Q: The target is a CYTH domain-containing protein from the Parcubacteria group.

Target sequence: MRNYEIEIKSLLGGKERADELKRRLVQLFPALKVLSPHTQRNFYFNTPQDLGVTLHTMSPLLSLEKQRELSDIIVRTKSGVSIRTREADGNSFFILKASLGDESSANGVSRVEFEEPVALSFDELNQRLLDAGLTYQAKWSRAREHFDLGHIHITVDKNAGYGYVAEFEKMIDDEREAEYARRELKALMRELNCQELPQERLERMFKFYNEHWPEYYGTDKTFTIE

Starting minibinder: DFLTLSEVLDKIREILRRLGEELDEDYIYVRNEDLMDLDGELIIYPKSDKGRSFVVHYSYAFNLIILEDEDERQRGYDIDGIIYLVD

The predicted pose of the binder on its target:
């Protein structure tokens, strides 16, 4: 049985609106649970010309099984490699996403994600990648607060550059429930005076952040893109 | 350049038409996991049978759409070109 997450995002903007949302949640749902907050940092790297250098750098930090897995991905990759590091809850991760192809067929493409914890501090992991010649595409961070209403989960995130974003999500185990779940989330959002963030606007915000991230990352400065 | 949702949906309509199906435009559910990734999932339905669904995985960084049926069989499609079935 397959589980699905139905999710709707809302752009809150500033702290005052985020605080209002959180107060309203407590009023409407006295039995809600506030889960442990957490932060993460994600550093995105420009794709290096030679992925073999990346494999060489990472190999001493991986089990033999994971070295072989990463090596296989790199050998089979045609294009579209995304390399990043993540710090979450004091743990460091190396992450590579890639499009794989069959070299005998120009028609086959599949997506794979390699994500492994690394026994280095986040600073040490990133320094090794920089020493190997990788460069940053962008840096991003998020501070997340999580509110559990049972079958619905709400997060209120303070995001580098983007500002405060709420996410409303419900797990379903049957695709036929998706419309009902979406209607339920929309009804809750109306009660909370939250408007859906249109995907096209999110796309423009993403493009802007990728082009201007040094101005925003590590600061409280935010942008507004309509 | 990265993909837009409109471009993803246009490709999905083409993919479904090639499979003898038509996208039910009233039942499209969009999800994004991280603001920086713009990797997303769609749940979509053919008009012929709402008991059938497809999960669409897409990535703005890779020009790739993966269509997953109810048996978790995946079919990968290049945005600019070639459509074929993979198991």
């Amino acid at each position: 049985m397959r589980n699905y997450e139905i999710e709707i995002k809302s752009l809150l903007g500033g702290k005052e609106r985020a605080d209002e949302l959180k107060r309203r949640l407590v009023q409407l749902f006295p039995a809600l649970k506030v889960l442990s907050p957490h932060t993460q940092r994600n550093f995105y790297f420009n794709t290096p010309q030679d992925l073999g250098v990346t494999l060489h750098t990472m190999s001493p930090l991986l089990s033999l099984e994971k070295q072989r897995e990463l090596s296989d991905i790199i050998v089979r990759t045609k294009s579209g490699v995304s390399i990043r590091t993540r710090e979450a809850d004091g743990n460091s991760f190396f992450i590579l996403k890639a499009s794989l192809g069959d070299e005998s067929s120009a028609n086959g493409v599949s997506r794979v994600e390699f994500e492994e914890p690394v026994a280095l501090s986040f600073d040490e992991l990133n320094q090794r990648l920089l020493d190997a010649g990788l460069t940053y595409q962008a840096k991003w961070s998020r501070a997340r607060e999580h509110f559990d209403l049972g079958h619905i989960h709400i997060t209120v995130d303070k995001n580098a550059g983007y500002g405060y974003v709420a996410e409303f999500e419900k797990m379903i185990d049957d695709e036929r429930e998706a419309e009902y779940a979406r209607r339920e989330l929309k009804a809750l959002m109306r009660e909370l005076n939250c408007q859906e963030l249109p995907q096209e606007r999110l796309e423009r915000m993403f493009k802007f952040y990728n082009e201007h991230w040094p101005e925003y990352y590590g600061t409280d400065k935010t942008f507004t893109i309509e | 350049d990265f993909l837009t949702l409109s471009e993803v949906l246009d490709k999905i309509r083409e993919i479904l038409r090639r499979l003898g199906e038509e996208l039910d435009e009233d039942y499209i559910y969009v999800r994004n996991e991280d603001l920086m990734d713009l990797d997303g999932e769609l749940i979509i339905y053919p008009k012929s049978d709402k008991g059938r669904s497809f999960v669409v995985h897409y990535s703005y960084a890779f020009n790739l759409i993966i269509l997953e049926d109810e048996d978790e069989r995946q079919r990968g499609y290049d945005i600019d070109g070639i459509i074929y079935l993979v198991d």

A: Every structure and outcome here is a computed prediction, with no binding measured.

Q: The first round puts phenylalanine in place of the binder's Tyr84, a helix residue resting on target Asn107 and Gly108. Does that raise, lower or preserve predicted binding?

A: It preserves it, and the starting design remains the incumbent. Phe84 only grazes Asn107, so the lost hydroxyl and contacts probably contribute little.

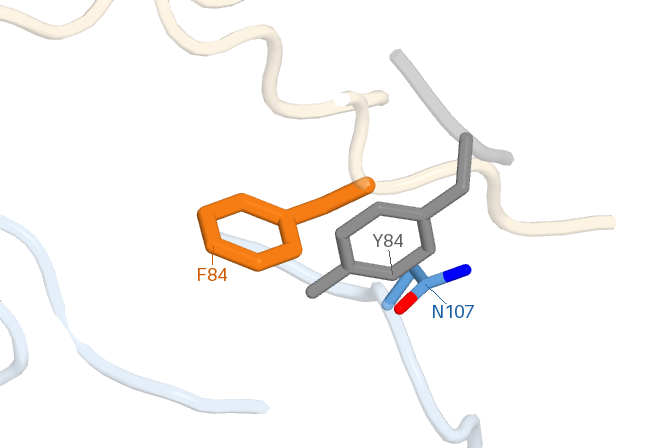
Phenylalanine in place of Tyr84 near target Asn107, with the old binder laid onto the new pose (old side chain gray, new orange, target residues blue). These views use one predicted model apiece and draw its polar contacts as dashes; some don't hold up in repeat predictions, and the text doesn't count them.

Q: Next come glutamine in place of Glu33, phenylalanine in place of Met36 and leucine in place of Phe62. On the target, Glu33 skims Arg142 and Glu167, Met36 contacts Tyr44, Trp140, Phe206 and Tyr209, and Phe62 covers Gly80, Val81, Ser82 and Arg111. True or false: predicted binding weakens.

A: False, it is predicted to strengthen, and this becomes the incumbent. Gln33 hydrogen-bonds to target Gln199 and, through backbone, Lys9. Phe36 lies against Tyr44 and Trp140, while Leu62 reaches Lys97 and Ala98. Both the neutral amide and the aromatic packing may help, but no mutation can be credited alone.

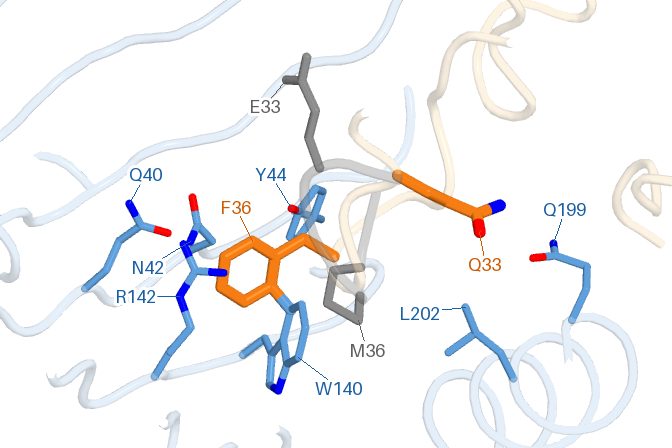
Phenylalanine in place of Met36 and glutamine in place of Glu33, with target Tyr44, Trp140 and Gln199.

Q: Which way does isoleucine in place of Val55, a strand residue touching target Tyr4, shift predicted affinity?

A: Upward, giving a new incumbent. Ile55 still meets Tyr4, and its extra carbon plausibly fills the space beside the ring better. Binder Val30 also gains a backbone hydrogen bond with target Glu7.

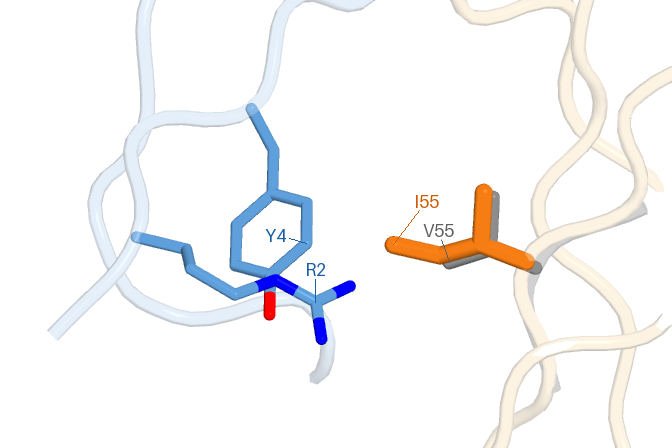
Isoleucine in place of Val55, with target Arg2 and Tyr4.

Q: I only have budget for predicted improvements. Does methionine in place of Phe2, a loop residue against target Glu203, Phe206 and Lys207, qualify?

A: It doesn't; predicted binding goes down, so the incumbent stays. Met2 has the same neighbours, but a flexible chain may cover this helix face less well than a flat ring.

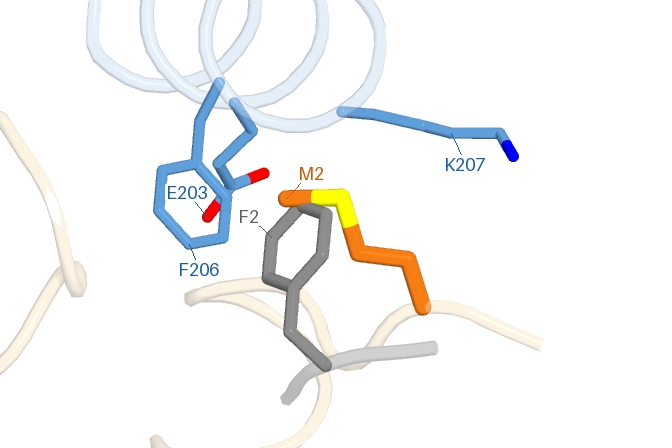
Methionine in place of Phe2, with target Glu203, Phe206 and Lys207.

Q: Take methionine in place of Leu38 and proline in place of Lys50. Leu38, on a strand, meets target Leu202, Glu203 and Phe206; Lys50, in a loop, brushes target Arg176. Does the variant retain, exceed or fall short of the incumbent's predicted binding?

A: It exceeds it, and both mutations carry forward. Met38 keeps those partners, Pro50 has no lasting contact, and binder Phe36 gains a backbone hydrogen bond to target Trp140. Methionine may mould better to the helix, or proline may stiffen the loop while removing a positive charge near Arg176.

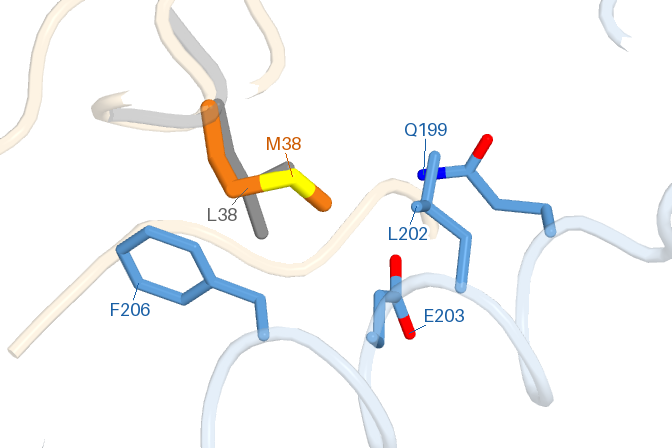
Methionine in place of Leu38, with target Leu202, Glu203 and Phe206.

Q: Now phenylalanine in place of Leu62 and tryptophan in place of Glu70, both in loops. Leu62 contacts target Val81, Lys97 and Ala98, with a backbone bond to Ser99; Glu70 grazes target Arg2. Is the variant predicted to bind more tightly?

A: No, far less tightly, so it is dropped. Phe62 keeps the packing but loses the Ser99 bond, Trp70 lies against target Arg2 and Glu175, and the pose shifts. Either bulky ring might displace the binder.

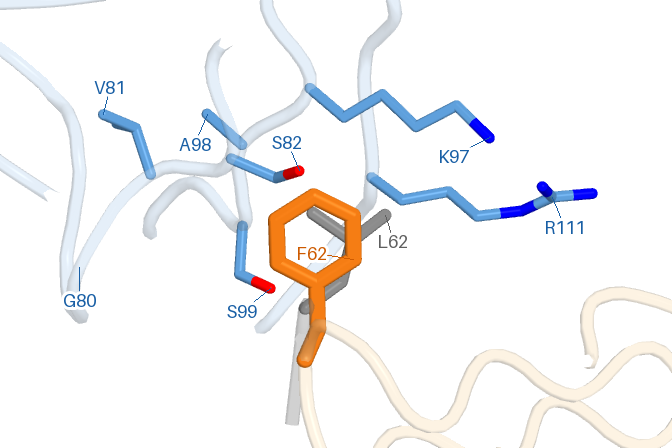
Phenylalanine in place of Leu62, with target Val81, Lys97, Ala98 and Ser99.

Q: Consider isoleucine in place of Leu5, phenylalanine in place of Val30 and tyrosine in place of Leu35. Leu5, in the first helix, touches target Gln199 and has a backbone bond to Glu203. Val30 pairs with target Glu7's backbone, and Leu35 meets target Leu202. Is predicted binding raised, lowered or preserved?

A: Lowered sharply, and the incumbent holds. Ile5 keeps its partners and Tyr35 adds a hydrogen bond to target Glu167, but Phe30 contacts Gln199 and loses the Glu7 pairing. That backbone link may matter more than the additions, though the cause isn't isolated.

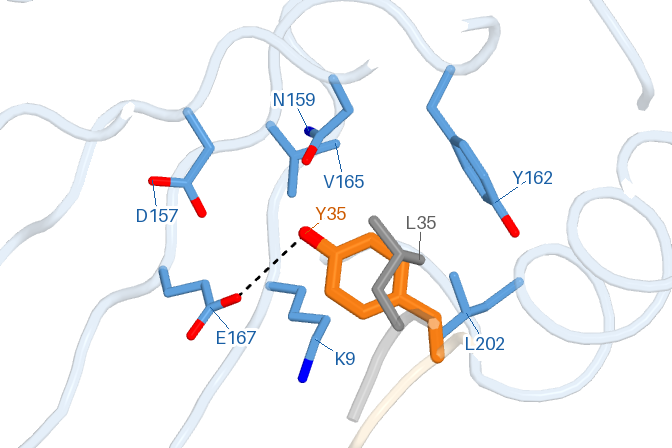
Tyrosine in place of Leu35, with target Lys9, Tyr162, Glu167 and Leu202.

Q: Next are glutamate in place of Gln33, phenylalanine in place of Met38 and phenylalanine in place of Leu62. The old residues engage, respectively, target Glu7, Lys9 and Gln199; the Leu202 helix; and the Val81 and Lys97 patch. True or false: predicted binding weakens.

A: True, it is predicted to be much weaker, and the variant is discarded. The pose moves: Glu33 loses its hydrogen bonds, Phe38 leaves Leu202 and reaches target Tyr44, and Phe62 contacts Gly80 and Arg111. The charge or either ring could be responsible.

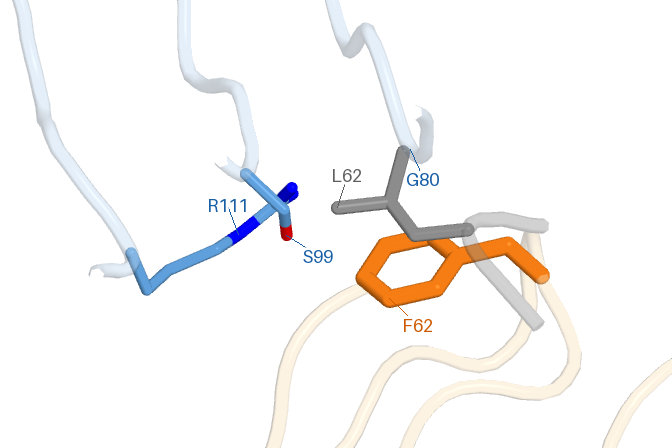
Phenylalanine in place of Leu62, with the old binder laid onto the new pose, near target Gly80, Ser99 and Arg111.

Q: Which way does threonine in place of Leu5, the residue against target Gln199 and Glu203, move predicted affinity?

A: Steeply downward, leaving the incumbent unchanged. Thr5 hydrogen-bonds to both, but the link between binder Val30 and target Glu7 disappears. Polar bonds apparently cannot replace leucine's nonpolar fit.

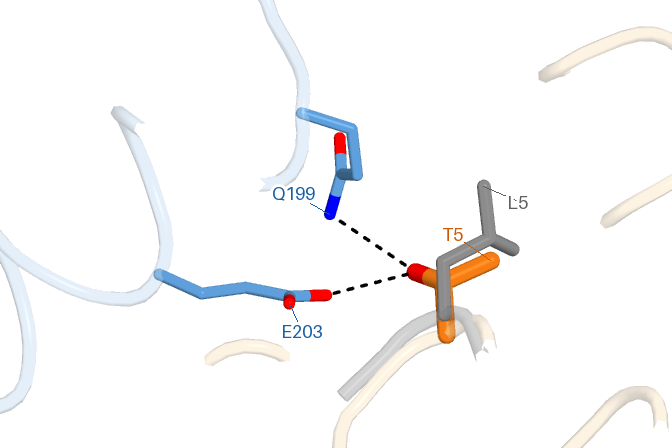
Threonine in place of Leu5, with target Gln199 and Glu203.

Q: Try methionine in place of Ile43, valine in place of Ile55 and glutamine in place of Glu68. Both isoleucines touch target Tyr4, Ile55 also meets Arg2, and Glu68 forms a salt bridge with that arginine. Does this earn my budget for predicted gains?

A: It doesn't; predicted binding plunges. Met43 keeps Tyr4 and adds target Glu175, but Val55 hardly reaches Tyr4 and Gln68 loses contact. The grip on the target's N-terminal end probably loosens, consistent with isoleucine's earlier advantage at 55.

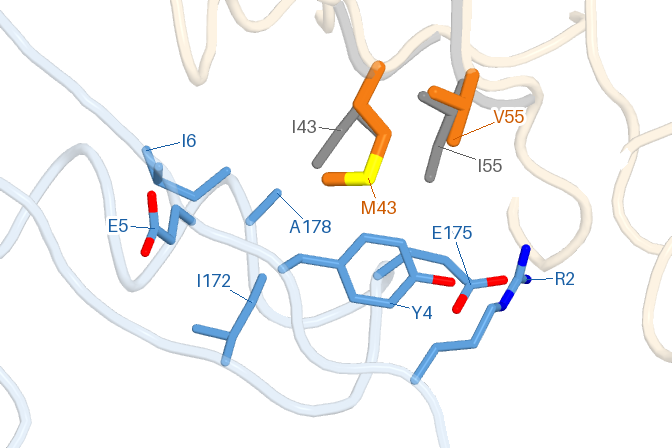
Methionine in place of Ile43 and valine in place of Ile55, with target Arg2, Tyr4 and Glu175.

Q: With phenylalanine in place of Leu5, beside target Gln199, and serine in place of Glu68, the partner of target Arg2, is the incumbent's predicted binding retained, exceeded or missed?

A: Missed by a wide margin, so neither is kept. Phe5 holds leucine's contacts, while Ser68, short and uncharged, loses Arg2. The missing salt bridge is a suspect, but the ring could also be responsible.

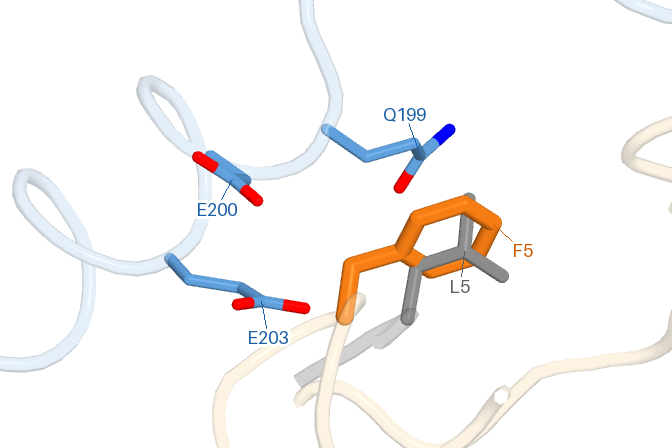
Phenylalanine in place of Leu5, with target Gln199, Glu200 and Glu203.

Q: Now serine in place of Asp1, threonine in place of Gln33 and glutamate in place of Asp37. On the target, Asp1 brushes Phe206, Gln33 bonds to Glu7, Lys9 and Gln199, and the loop residue Asp37 hydrogen-bonds to Tyr44 and pairs with Arg84. Is predicted binding tighter?

A: No, it is predicted to be far looser, and the incumbent stands. Ser1 makes no stable contact, Thr33 keeps only the Lys9 backbone bond, and Glu37 keeps the salt bridge but loses the Tyr44 hydrogen bond. Side-chain length may matter at both 33 and 37.

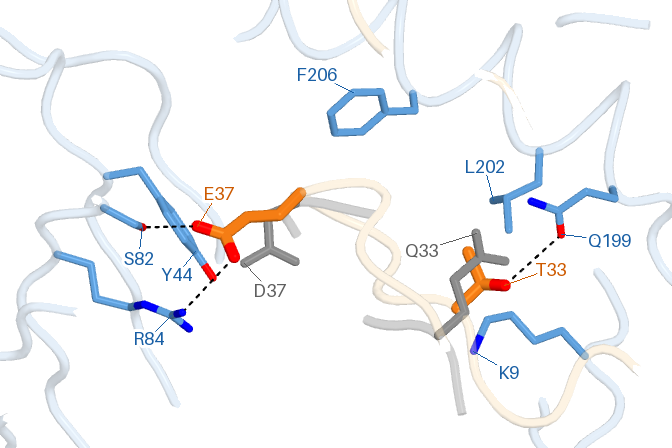
Glutamate in place of Asp37 and threonine in place of Gln33, with target Lys9, Tyr44, Arg84 and Gln199.

Q: What about arginine in place of Leu5 and tyrosine in place of Gln33, both at target Gln199, plus glutamate in place of Leu64, a strand residue against target Arg111? Is predicted binding raised, lowered or preserved?

A: Greatly lowered, so all are set aside. Arg5 and Tyr33 both hydrogen-bond to Gln199, and Tyr33 loses the Glu7 bond. Glu64 bonds to target Ser99 rather than pairing with Arg111. Replacing nonpolar leucines with charges may cost more than these bonds return.

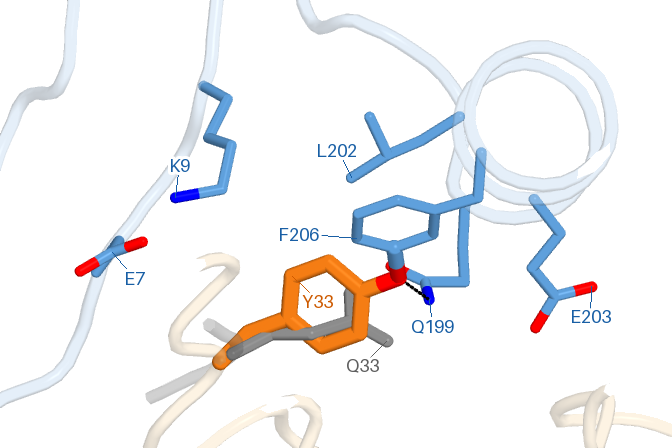
Tyrosine in place of Gln33, with target Glu7, Lys9, Gln199 and Leu202.

Q: Take threonine in place of Val30, asparagine in place of Asp37 and arginine in place of Leu64. Their current target partners are Glu7; Tyr44 and Arg84; and Arg111. True or false: predicted binding weakens.

A: True, the modelled drop is large, and the incumbent remains. The pose shifts, Thr30 loses the backbone pairing, and Asn37 touches Tyr44 without its hydrogen bond or the salt bridge. Arg64 only skims target Ser79 and Ser99, perhaps repelled by Arg111. The causes can't be separated.

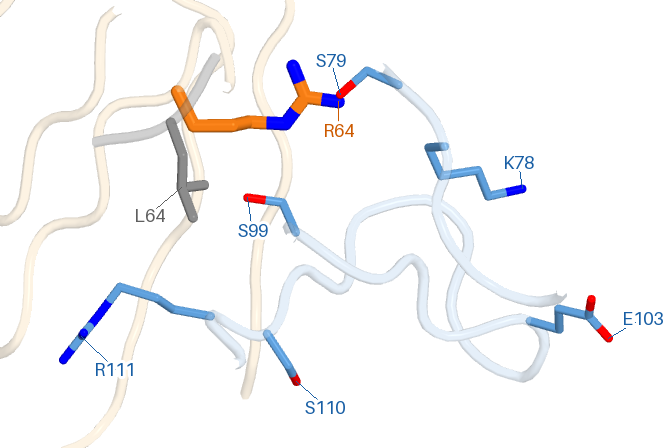
Arginine in place of Leu64, with target Ser79, Ser99 and Arg111.

Q: Which way does predicted affinity go with just phenylalanine in place of Leu5, at target Gln199 and Glu203?

A: Far downward, so leucine stays. Phe5's own contacts are unchanged and don't explain it, though binder Phe36 loses its bond to target Trp140. With smaller threonine also faring badly, the site seems to need leucine's shape. The earlier drop alongside Ser68 therefore can't be pinned on the salt bridge.

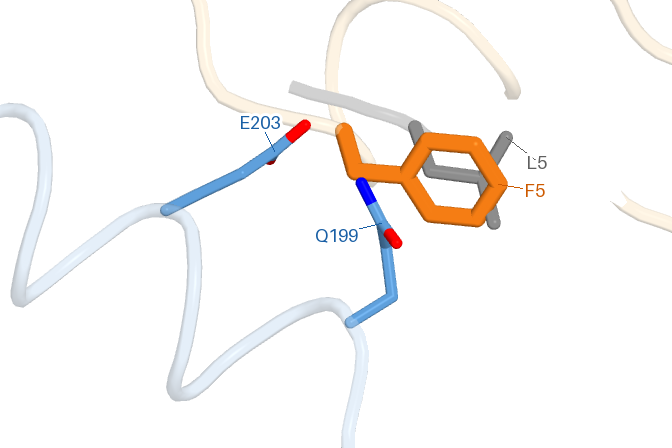
Phenylalanine in place of Leu5, with target Gln199 and Glu203.

Q: Next, proline in place of Met38, which meets target Leu202, Glu203 and Phe206, and isoleucine in place of Gln74, which has no lasting target contact. Does this qualify as a predicted improvement?

A: It doesn't; predicted binding falls heavily. Pro38 reaches only Phe206, and Ile74 stays clear of the target. Proline, short and lacking a backbone NH, may disturb the strand, although it isn't tested alone.

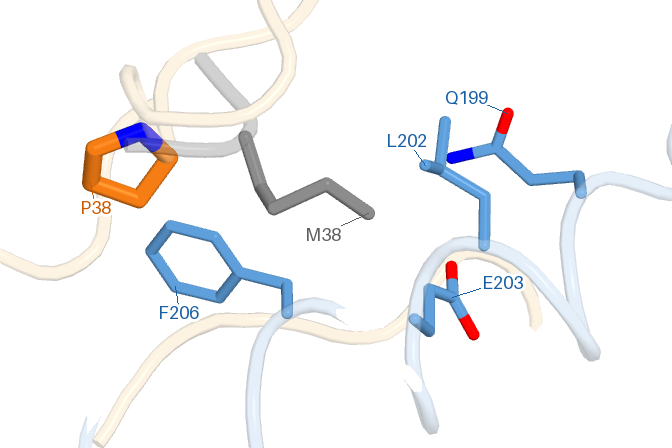
Proline in place of Met38, with target Leu202, Glu203 and Phe206.

Q: Consider proline in place of Met38, at the target's Leu202 helix; phenylalanine in place of Leu62, by target Val81; and alanine in place of Gly76, which has no regular contact. Does this retain, exceed or fall short of the incumbent's predicted binding?

A: It falls far short and is dropped. The pose shifts, Pro38 makes only glancing contacts, and Phe62 loses the bond to target Ser99. Ala76 gains target Asn107 and Val109, which apparently cannot offset those losses.

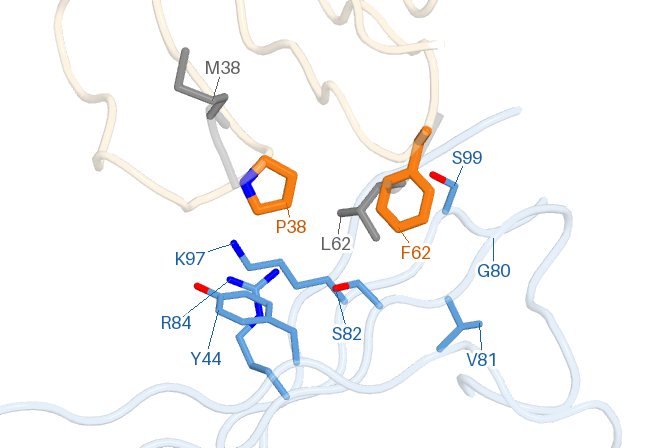
Phenylalanine in place of Leu62 and proline in place of Met38, with target Tyr44, Val81, Arg84 and Ser99.

Q: Which design is best overall?

A: The one from round five, carrying Gln33, Phe36, Met38, Pro50, Ile55 and Leu62. It is predicted to bind far better than the start, with a confidently modelled interface.

Its sequence: DFLTLSEVLDKIREILRRLGEELDEDYIYVRNQDLFDMDGELIIYPKSDPGRSFIVHYSYALNLIILEDEDERQRGYDIDGIIYLVD

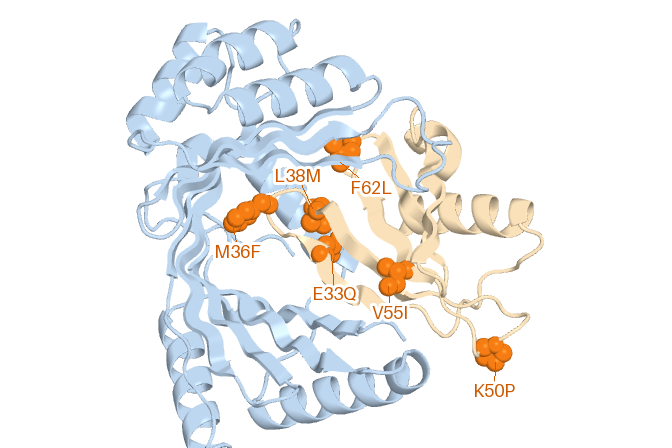
The final complex, with the target pale blue, the binder pale orange and side chains that differ from the start as orange spheres.

Q: What does this target want from a binder?

A: The predictions favor nonpolar side chains of particular shapes. The clearest cases are the binder's Leu5 and Phe2, along the target helix from Gln199 to Lys207, and Ile55 against target Tyr4. With support only from combined mutations, they favor Met38 at target Leu202 and Phe206, Phe36 at Tyr44 and Trp140, Leu62 by Val81 and Lys97, and Leu64 at Arg111.

They also appear to favor keeping the polar links: binder Val30 and Gln33 along the target's Glu7 to Lys9 strand, Gln33's amide at target Gln199, and the acids Asp37 and Glu68 at target Arg84 and Arg2.

Avoid threonine or phenylalanine at binder position 5, and be wary of proline at 38, phenylalanine at 62 and charges at 64. Extra hydrogen bonds alone don't ensure better predicted binding here.